Target, DUF1905 domain-containing protein from the Terrabacteria group: MPSFTTELLQRGNNVGIVIPDAVLIELGGKRVPVIVTINGEYSYRNTTAVMGGLNLVGLSAAHRAASGFAGGDIVEVTIYRDDAPREVKVPEALSRLLAEDPGATAAWEKLPYSQRKEHARSIEEAKSEDTRARRVHKTLVLLRADS

Starting binder, an 82-residue minibinder: SEEVFVVRDEDDIIEALMEMIRLLEEGKEEEARELFNSVYESLSPEMRRLLLRRLKEEAEEDDDFGWFLQKLIEAVEAREAQ

Structure prediction before any mutation:
């Protein structure tokens, strides 16, 4: 498995890993779902991106807290293609309605991970039940139009 | 082009963010940037602060598009500092 040594790049509140061109060639694309392992100690899933001419993969605040790694750390990174689908915890309010609607469930499963994540997060973040119900309804309308 | 988003509250900000994410999923980074700029320029100062707060929260996840979002934040904060 290819590995490389790098400094974790910090930009504002974000930390990322710049992917060398040779590793990117082995991954076979510029937006590739990957498993990232740091120092052989901490592994996580993410998707690579191209940003301002840099090929990057992020290391979120949650992953930094769990691993103890920080921007500026010199680390050894192993990275390879992850073909397994990433899961999103479906909010209960949406899950109950999906259970009753096979077409919407199928459409939900076809949504890209990042879209599933944003819908789920917006529903979980709702501060009132009226707002949560409205966001669930908007999600269902979109899913039913797409079935 | 026709107005896509009228931003009145946090729900409208969330909808704009979801459309940006949809464009990014389709590999349309320049269109996502254009949408952000159009929305941002149309907002009152109070709504701009809400949008930036939301973007910073999303970028902290450091998910698929966190670096794109962080670049947008940096660009507008540089303009506001002038």
């Amino acid at each position: 498995m290819p590995s490389f040594t790098t400094e974790l790049l910090q930009r504002g509140n974000n930390v990322g890993i710049v992917i060398p061109d040779a590793v990117l060639i082995e991954l076979g694309g510029k937006r590739v779902p990957v498993i990232v392992t740091i120092n052989g100690e901490y592994s996580y899933r993410n998707t690579t991106a191209v940003m301002g001419g840099l090929n990057l993969v992020g290391l979120s605040a949650a992953h930094r807290a769990a691993s103890g790694f920080a921007g500026g750390d010199i680390v050894e990174v192993t990275i390879y293609r992850d073909d397994a689908p990433r899961e999103v915890k479906v909010p209960e309010a949406l899950s109950r309605l999906l259970a009753e609607d096979p077409g919407a469930t199928a459409a939900w499963e076809k949504l890209p991970y990042s879209q599933r994540k944003e819908h789920a997060r917006s529903i979980e973040e709702a501060k009132s039940e009226d707002t949560r119900a409205r966001r669930v309804h908007k999600t269902l309308v979109l899913l039913r139009a797409d079935s | 082009s026709e107005e896509v988003f009228v931003v009145r509250d946090e729900d409208d900000i969330i909808e704009a963010l979801m459309e940006m994410i949809r464009l990014l999923e389709e590999g349309k980074e320049e269109e996502a940037r254009e949408l952000f700029n159009s929305v941002y320029e149309s907002l009152s100062p109070e709504m701009r602060r809400l949008l930036l707060r939301r973007l910073k929260e999303e970028a902290e996840e450091d998910d698929d598009f966190g670096w794109f979002l962080q670049k947008l934040i940096e660009a507008v904060e540089a303009r506001e500092a002038q």

Every structure and outcome described here was computed, not measured in a laboratory, so any statement about binding is a model's prediction.

The site on the target combined a helical face with a strand-and-loop edge. The helical residues included Y113, S114, Q115, K117, E118, H119, R121, S122, E125, R134, R135 and K138. Beside them lay L9, R11, N13, N14, V15 and G16, then R31, N46, T47, V50, M51, S60 and R86. The surface was rich in positive charge, broken by the acids E118 and E125, with small nonpolar patches around V15 and M51. Each mutant below was compared with the reference, the best design up to that point.

### Mutant 1: E57D and D63N

E57D shortened an acid on binder helix 3, and D63N removed the charge from a loop residue. The mutant was about as likely to bind as the reference, by the model, so the starting design remained the reference. That design had no reliably placed pose, leaving no old contacts to compare. In the mutant, D57 sat near the target's E125, an unhelpful pairing of negative charges, while N63 made only slight contact with target N46 and T47.

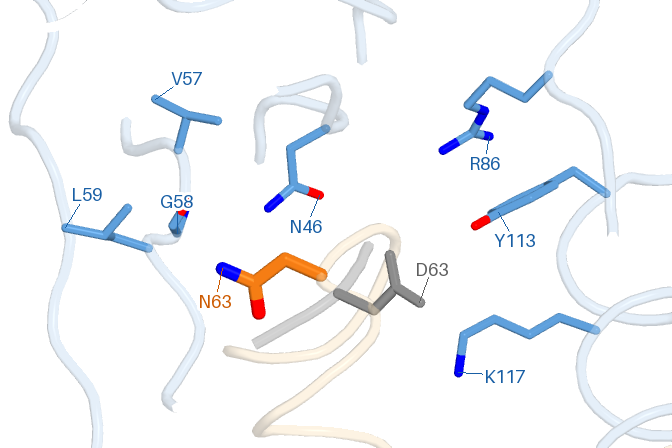
Close-up of D63N with target residues N46, Y113 and K117, among others; the old side chain is gray, the new one orange and the target's residues blue. These views use one predicted model apiece and draw its polar contacts as dashes; a bond that most other predictions lack is treated as absent in the text.

### Mutant 2: M18T and R54Y

M18T replaced a long nonpolar side chain on helix 1 with a small polar one; R54Y exchanged a positive charge on helix 3 for an aromatic ring. The model made this mutant less likely to bind, and the reference was kept. Neither version was placed with confidence, so contacts could not explain the drop or divide it between the two mutations.

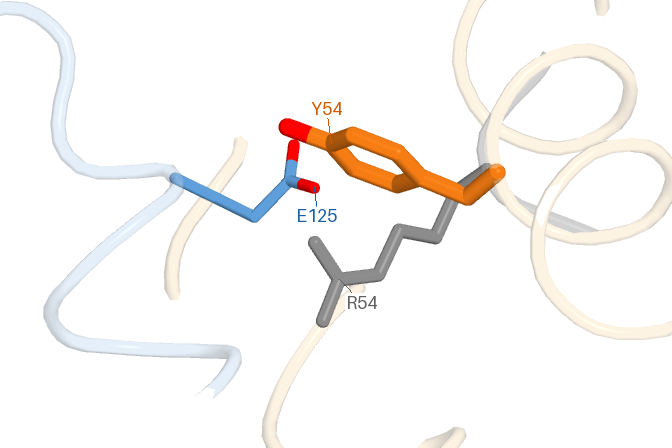
Close-up of R54Y near target residue E125, with the old binder laid onto the new pose.

### Mutant 3: M18G

Here M18 on helix 1 was changed alone, to glycine, which has no side chain to offer. Again the mutant was less likely to bind, by the model, and the reference did not change. The poses were still too uncertain to compare contacts. Losing the nonpolar side chain may have been the cost, since no other mutation was present.

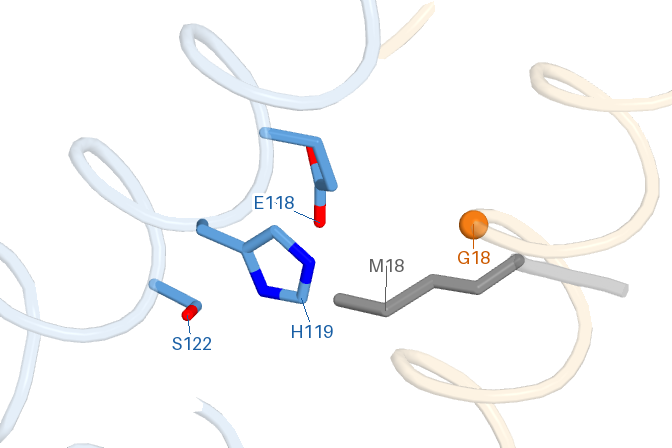
Close-up of M18G with target residues E118, H119 and S122.

### Mutant 4: D11E and D63E

Both mutations kept a negative charge but lengthened the side chain, D11E on helix 1 and D63E in the loop before helix 4. By the model, the pair was less likely to bind than the reference, which stayed in place. With no dependable pose on either side, the contacts did not show why, or which of the two mattered.

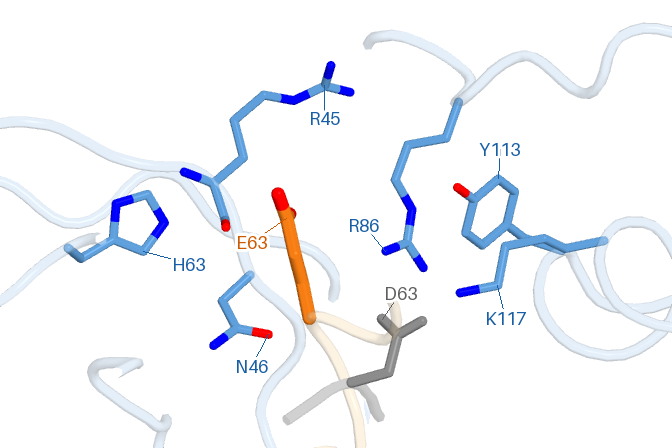
Close-up of D63E with target residues R45, N46, H63, R86, Y113 and K117.

### Mutant 5: E57Q and D62T

E57Q on helix 3 and D62T in the following loop each replaced an acid with a neutral polar residue. The prediction went against this mutant too: it was less likely to bind, and the reference was retained. Neither residue had a trustworthy set of contacts before or after, so the result stood unexplained and belonged to the pair.

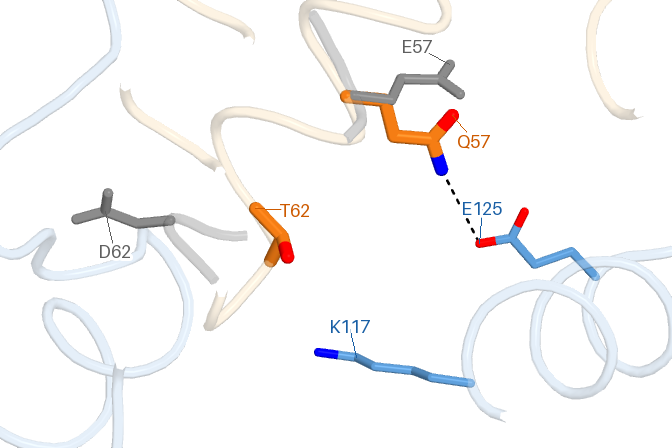
Close-up of D62T and E57Q with target residues K117 and E125, the old binder laid onto the new pose.

### Mutant 6: K71E

K71E reversed a charge on helix 4, from positive to negative. This mutant was more likely to bind, by the model, and became the new reference. It also gained a confident pose, which the starting design had lacked. E71 itself only grazed the target's N14, so its direct contact explained little. An acid may simply have suited this largely positive surface better than a lysine did.

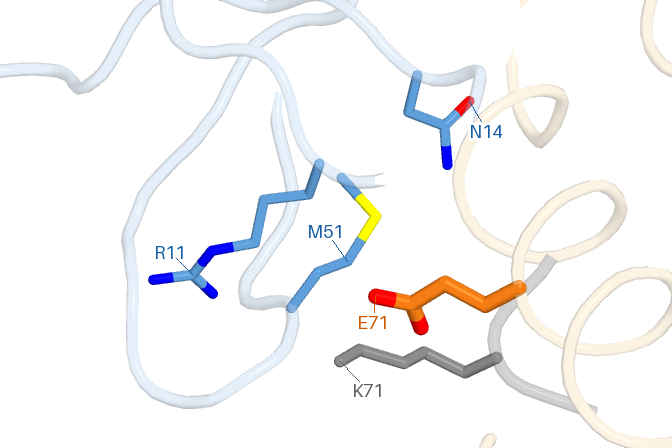
Close-up of K71E with target residues R11, N14 and M51.

### Mutant 7: D11E and E58D

D11E lengthened an acid on helix 1, while E58D shortened one on helix 3. The model saw no real change in the likelihood of binding, and the reference was kept. D11 had formed salt bridges with target R134, R135 and K138; E11 kept only the one with R135. D58 preserved E58's salt bridge with R121 and its unfavorable closeness to E118. Keeping the negative charge at both positions may have limited the effect.

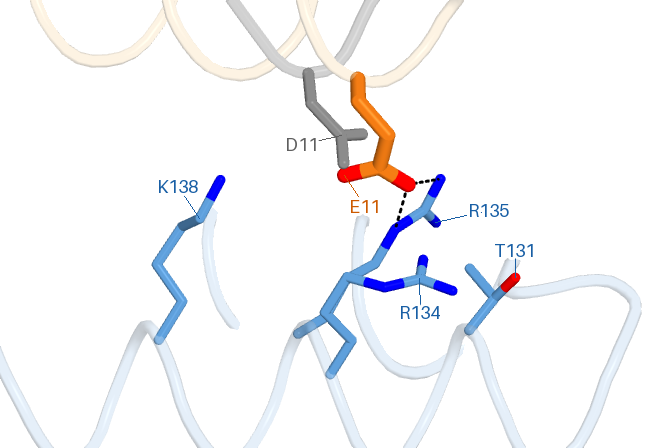
Close-up of D11E with target residues T131, R134, R135 and K138.

### Mutant 8: E61G and D62H

E61G removed an acidic side chain near the end of helix 3, and D62H put a histidine in the adjoining loop. The mutant was less likely to bind, by the model, so it was not carried forward. E61 had held target R121 through a salt bridge; G61 had only a backbone hydrogen bond to K117. H62 added a light touch on S60 to the existing one on N46. The lost charge at 61 may have hurt, but the two mutations were not separated.

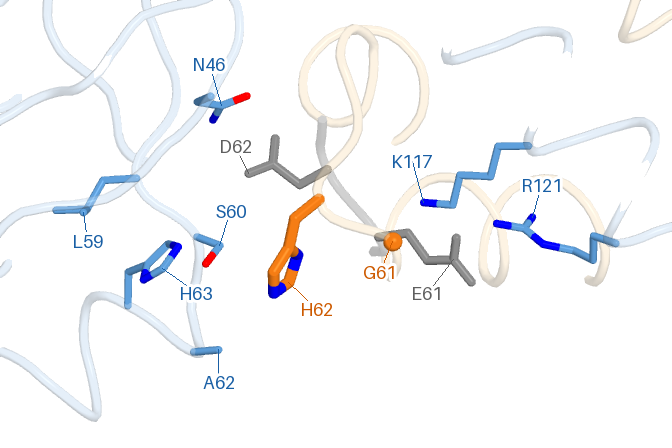
Close-up of D62H and E61G with target residues N46, S60, K117 and R121, among others.

### Mutant 9: I21Y and E74N

I21Y introduced a polar-edged aromatic on helix 1, and E74N a shorter, neutral side chain on helix 4. Together they made the design more likely to bind, by the model, and this mutant became the reference. The contacts did not obviously account for it. I21 had rested against target S114 and E118, whereas Y21 kept only E118. E74 had packed against G12 and N13 and hydrogen-bonded to N13, while N74 made only slight contact with N13 and N14. Neither mutation could be credited alone.

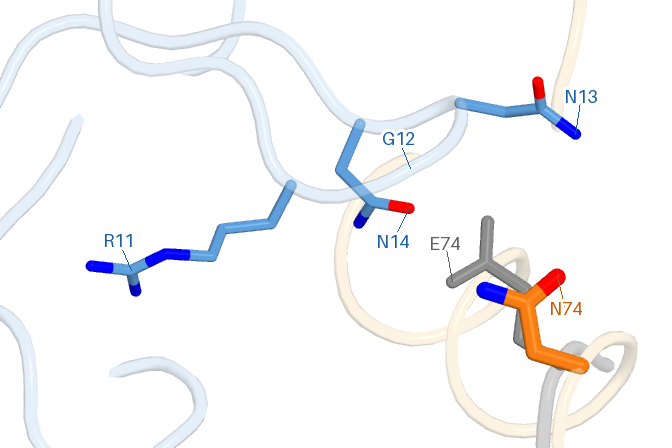
Close-up of E74N with target residues R11, G12, N13 and N14.

### Mutant 10: E58Q

E58Q changed one helix 3 residue from charged to neutral at nearly the same size. Binding was about as likely as before, by the model, and the reference stayed. E58 had a salt bridge with target R121 but also faced the acid E118. Q58 gave up the salt bridge, kept its packing against R121 and hydrogen-bonded to E118. The loss of an attraction and the relief of a repulsion may have roughly cancelled.

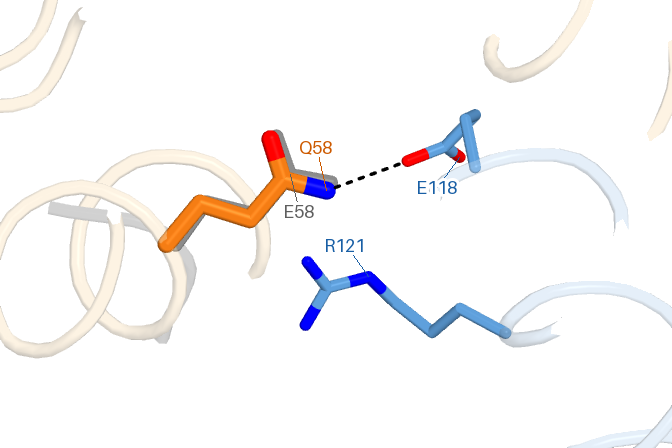
Close-up of E58Q with target residues E118 and R121.

### Mutant 11: D62S and D64F

Both mutations fell in the acidic loop before helix 4: D62S made a residue small and neutral, and D64F made one large and nonpolar. The mutant was less likely to bind, by the model, leaving the reference unchanged. D64 had made a backbone hydrogen bond to target N46, a hydrogen bond to T47 and a salt bridge with R86. F64 packed against Y113 instead. S62 touched several residues lightly, including N46 and S60. Swapping polar and charged contacts for a nonpolar one may have been costly, though the pair was tested only together.

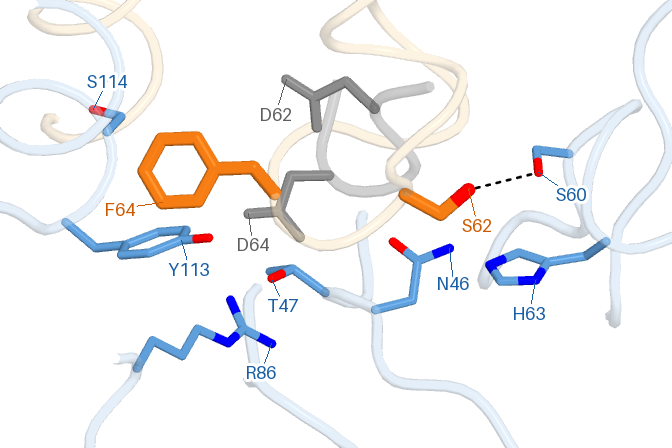
Close-up of D64F and D62S with target residues N46, T47, R86 and Y113, among others.

### Mutant 12: E25G and E60D

E25G stripped the side chain from a helix 1 position, and E60D shortened an acid on helix 3. By the model, this mutant was less likely to bind, and the reference was kept. E25 had lain against target P112 and hydrogen-bonded to S114; G25 kept no steady contact. D60 actually gained, with hydrogen bonds to S60 and A62. The loss at 25 was therefore the likelier problem, although this mutant alone could not prove it.

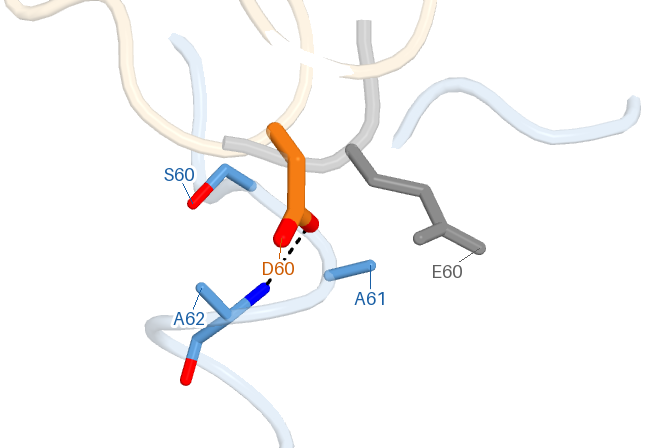
Close-up of E60D with target residues S60, A61 and A62.

### Mutant 13: E25S

E25S tested helix 1 position 25 by itself, with a small neutral side chain. It too was less likely to bind, by the model, and the reference held. S25 still packed against target P112 but lost the hydrogen bond to S114. Nearby, D63 and D64 gained hydrogen bonds to T47 and S114, which evidently did not compensate. The result suggested that the acid at 25 was worth more than contact with the proline.

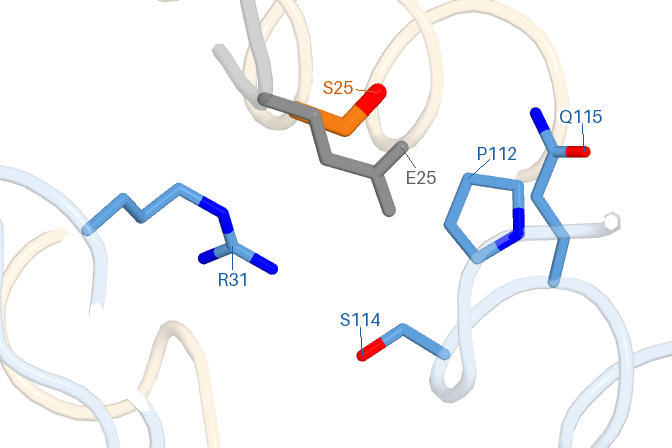
Close-up of E25S with target residues R31, P112, S114 and Q115.

### Mutant 14: L24F and E57D

L24F enlarged a nonpolar residue on helix 1, and E57D shortened an acid on helix 3. This mutant was far less likely to bind, by the model, and the reference stayed. L24 had only brushed target R31, and E57 had sat near the like-charged E125. Afterward, the pose was no longer reliable. The bulkier ring at 24 may have fitted poorly, but the mutations came together and the lost pose left no contacts to confirm it.

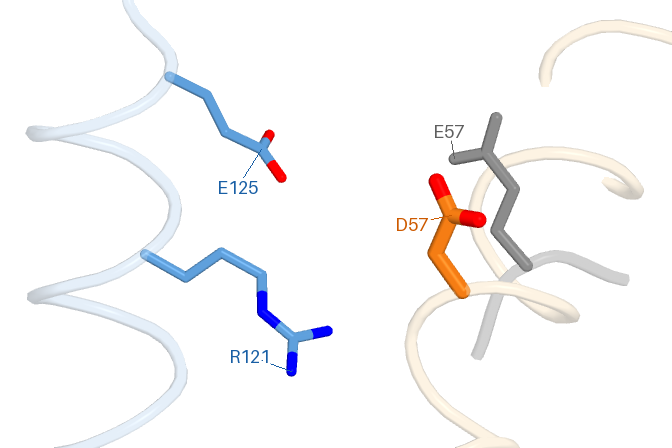
Close-up of E57D with target residues R121 and E125.

### Mutant 15: E25D

E25D kept the negative charge on helix 1 but shortened its side chain. The mutant was more likely to bind, by the model, and became the new reference. D25 gave up E25's packing against target P112 and retained the hydrogen bond to S114. This was the reverse of E25S, which had kept the proline and lost the serine. A compact acid appeared to suit this spot.

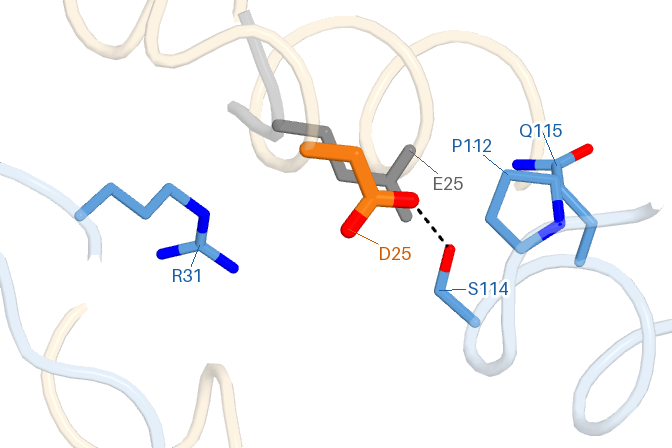
Close-up of E25D with target residues R31, P112, S114 and Q115.

### Mutant 16: M18K and F68W

M18K placed a positive charge on helix 1, and F68W enlarged an aromatic on helix 4. The model judged the mutant less likely to bind, and the reference was retained. M18 had packed against target Q115, E118 and H119; K18 lost the packing on Q115 but kept the backbone hydrogen bond there. W68 still packed against M51, as F68 had. A charged side chain may have been a poorer match than methionine at 18, but F68W was not isolated.

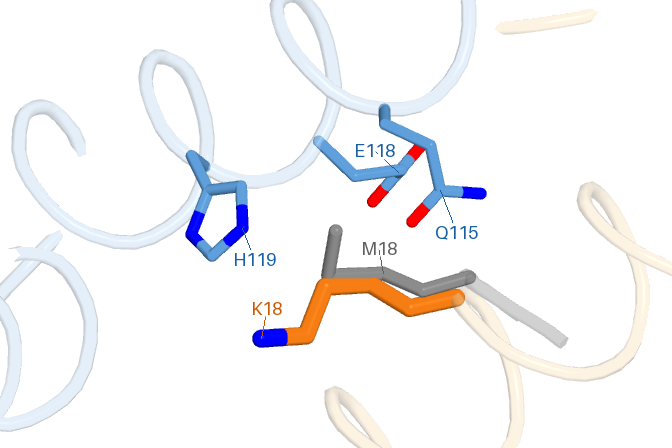
Close-up of M18K with target residues Q115, E118 and H119.

### Mutant 17: M18L and E57Q

M18L kept a nonpolar side chain on helix 1, and E57Q neutralized an acid on helix 3. This pair was more likely to bind, by the model, and became the reference. L18 preserved all of M18's contacts with target Q115, E118 and H119. Q57 lost a salt bridge with R121, touching it only lightly, but no longer set a negative charge beside E125. Relief of that repulsion may have helped; the share due to each mutation remained unknown.

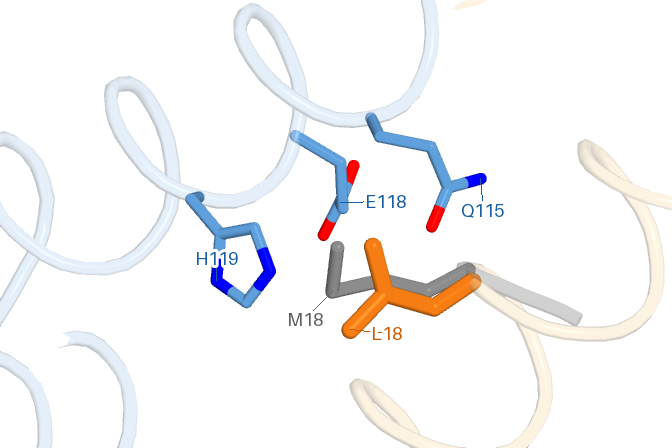
Close-up of M18L with target residues Q115, E118 and H119.

### Mutant 18: E29Q and F65H

E29Q neutralized an acid on helix 2, and F65H replaced a nonpolar ring in the loop before helix 4 with a polar one. The mutant was more likely to bind, by the model, and was carried forward. E29 had only skimmed target V50 and M51, whereas Q29 hydrogen-bonded to the backbone of V50. F65 had packed against R31 and S114; H65 hydrogen-bonded to R31 instead. These new polar contacts may have contributed, but the mutations were not tested apart.

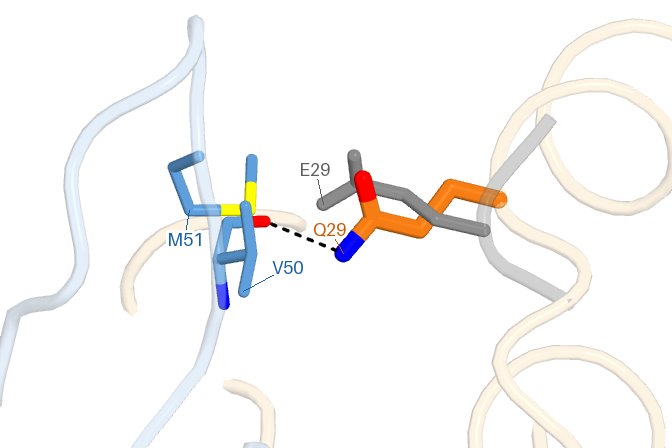
Close-up of E29Q with target residues V50 and M51.

### The best design

The last mutant was the best overall, and far more likely to bind than the starting design, by the model. It carried M18L, I21Y, E25D, E29Q, E57Q, F65H, K71E and E74N, and its predicted interface was confident.

Final binder: SEEVFVVRDEDDIIEALLEMYRLLDEGKQEEARELFNSVYESLSPEMRRLLLRRLKQEAEEDDDHGWFLQELINAVEAREAQ

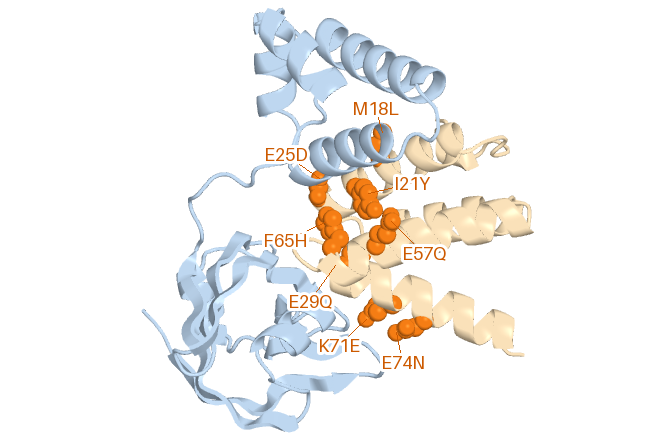
The whole final complex, with the target pale blue, the binder pale orange and the side chains that differ from the start as orange spheres.

### What this target wants from a binder

The predictions favor an acidic binder face against the target's basic helices. In the final model, E10, D11 and E15 paired with R134, R135 and K138, while E58 and E61 paired with K117 and R121. Exact length seemed flexible at 11 and 58 in one paired test, and glutamine was tolerated at 58. Removing the acid at 61 coincided with a worse result, but only alongside D62H.

Position 18 calls for a sizeable nonpolar side chain: methionine and leucine appeared in the better designs, while glycine failed alone and threonine and lysine failed in pairs. Position 25 favors aspartate over glutamate, and glutamate over serine; in the final model D25 reached both S114 and R31. Phenylalanine at 24 is best avoided, with the caution that it was tried only with E57D.

The loop at 62 to 64 is best left acidic. Every replacement at 62 accompanied a worse prediction, as did D64F, though always in pairs; D63N made little difference in its pair. At 57, glutamine fell in both a worse and a better pair, so its value depends on context or partner.

On the strand side, the predictions favor aromatics at 67 and 68 for the nonpolar patch: W67 packed against V15, M51 and L56, and F68 against M51. W67 was never varied, and F68W appeared only in a worse pair. Polar side chains suit the edges, with Q29 at V50, H65 at R31 and N74 at N14, while E71 is preferred to lysine. The main things to avoid are lost side chains at 18 and 25, and needless acids facing E118 or E125.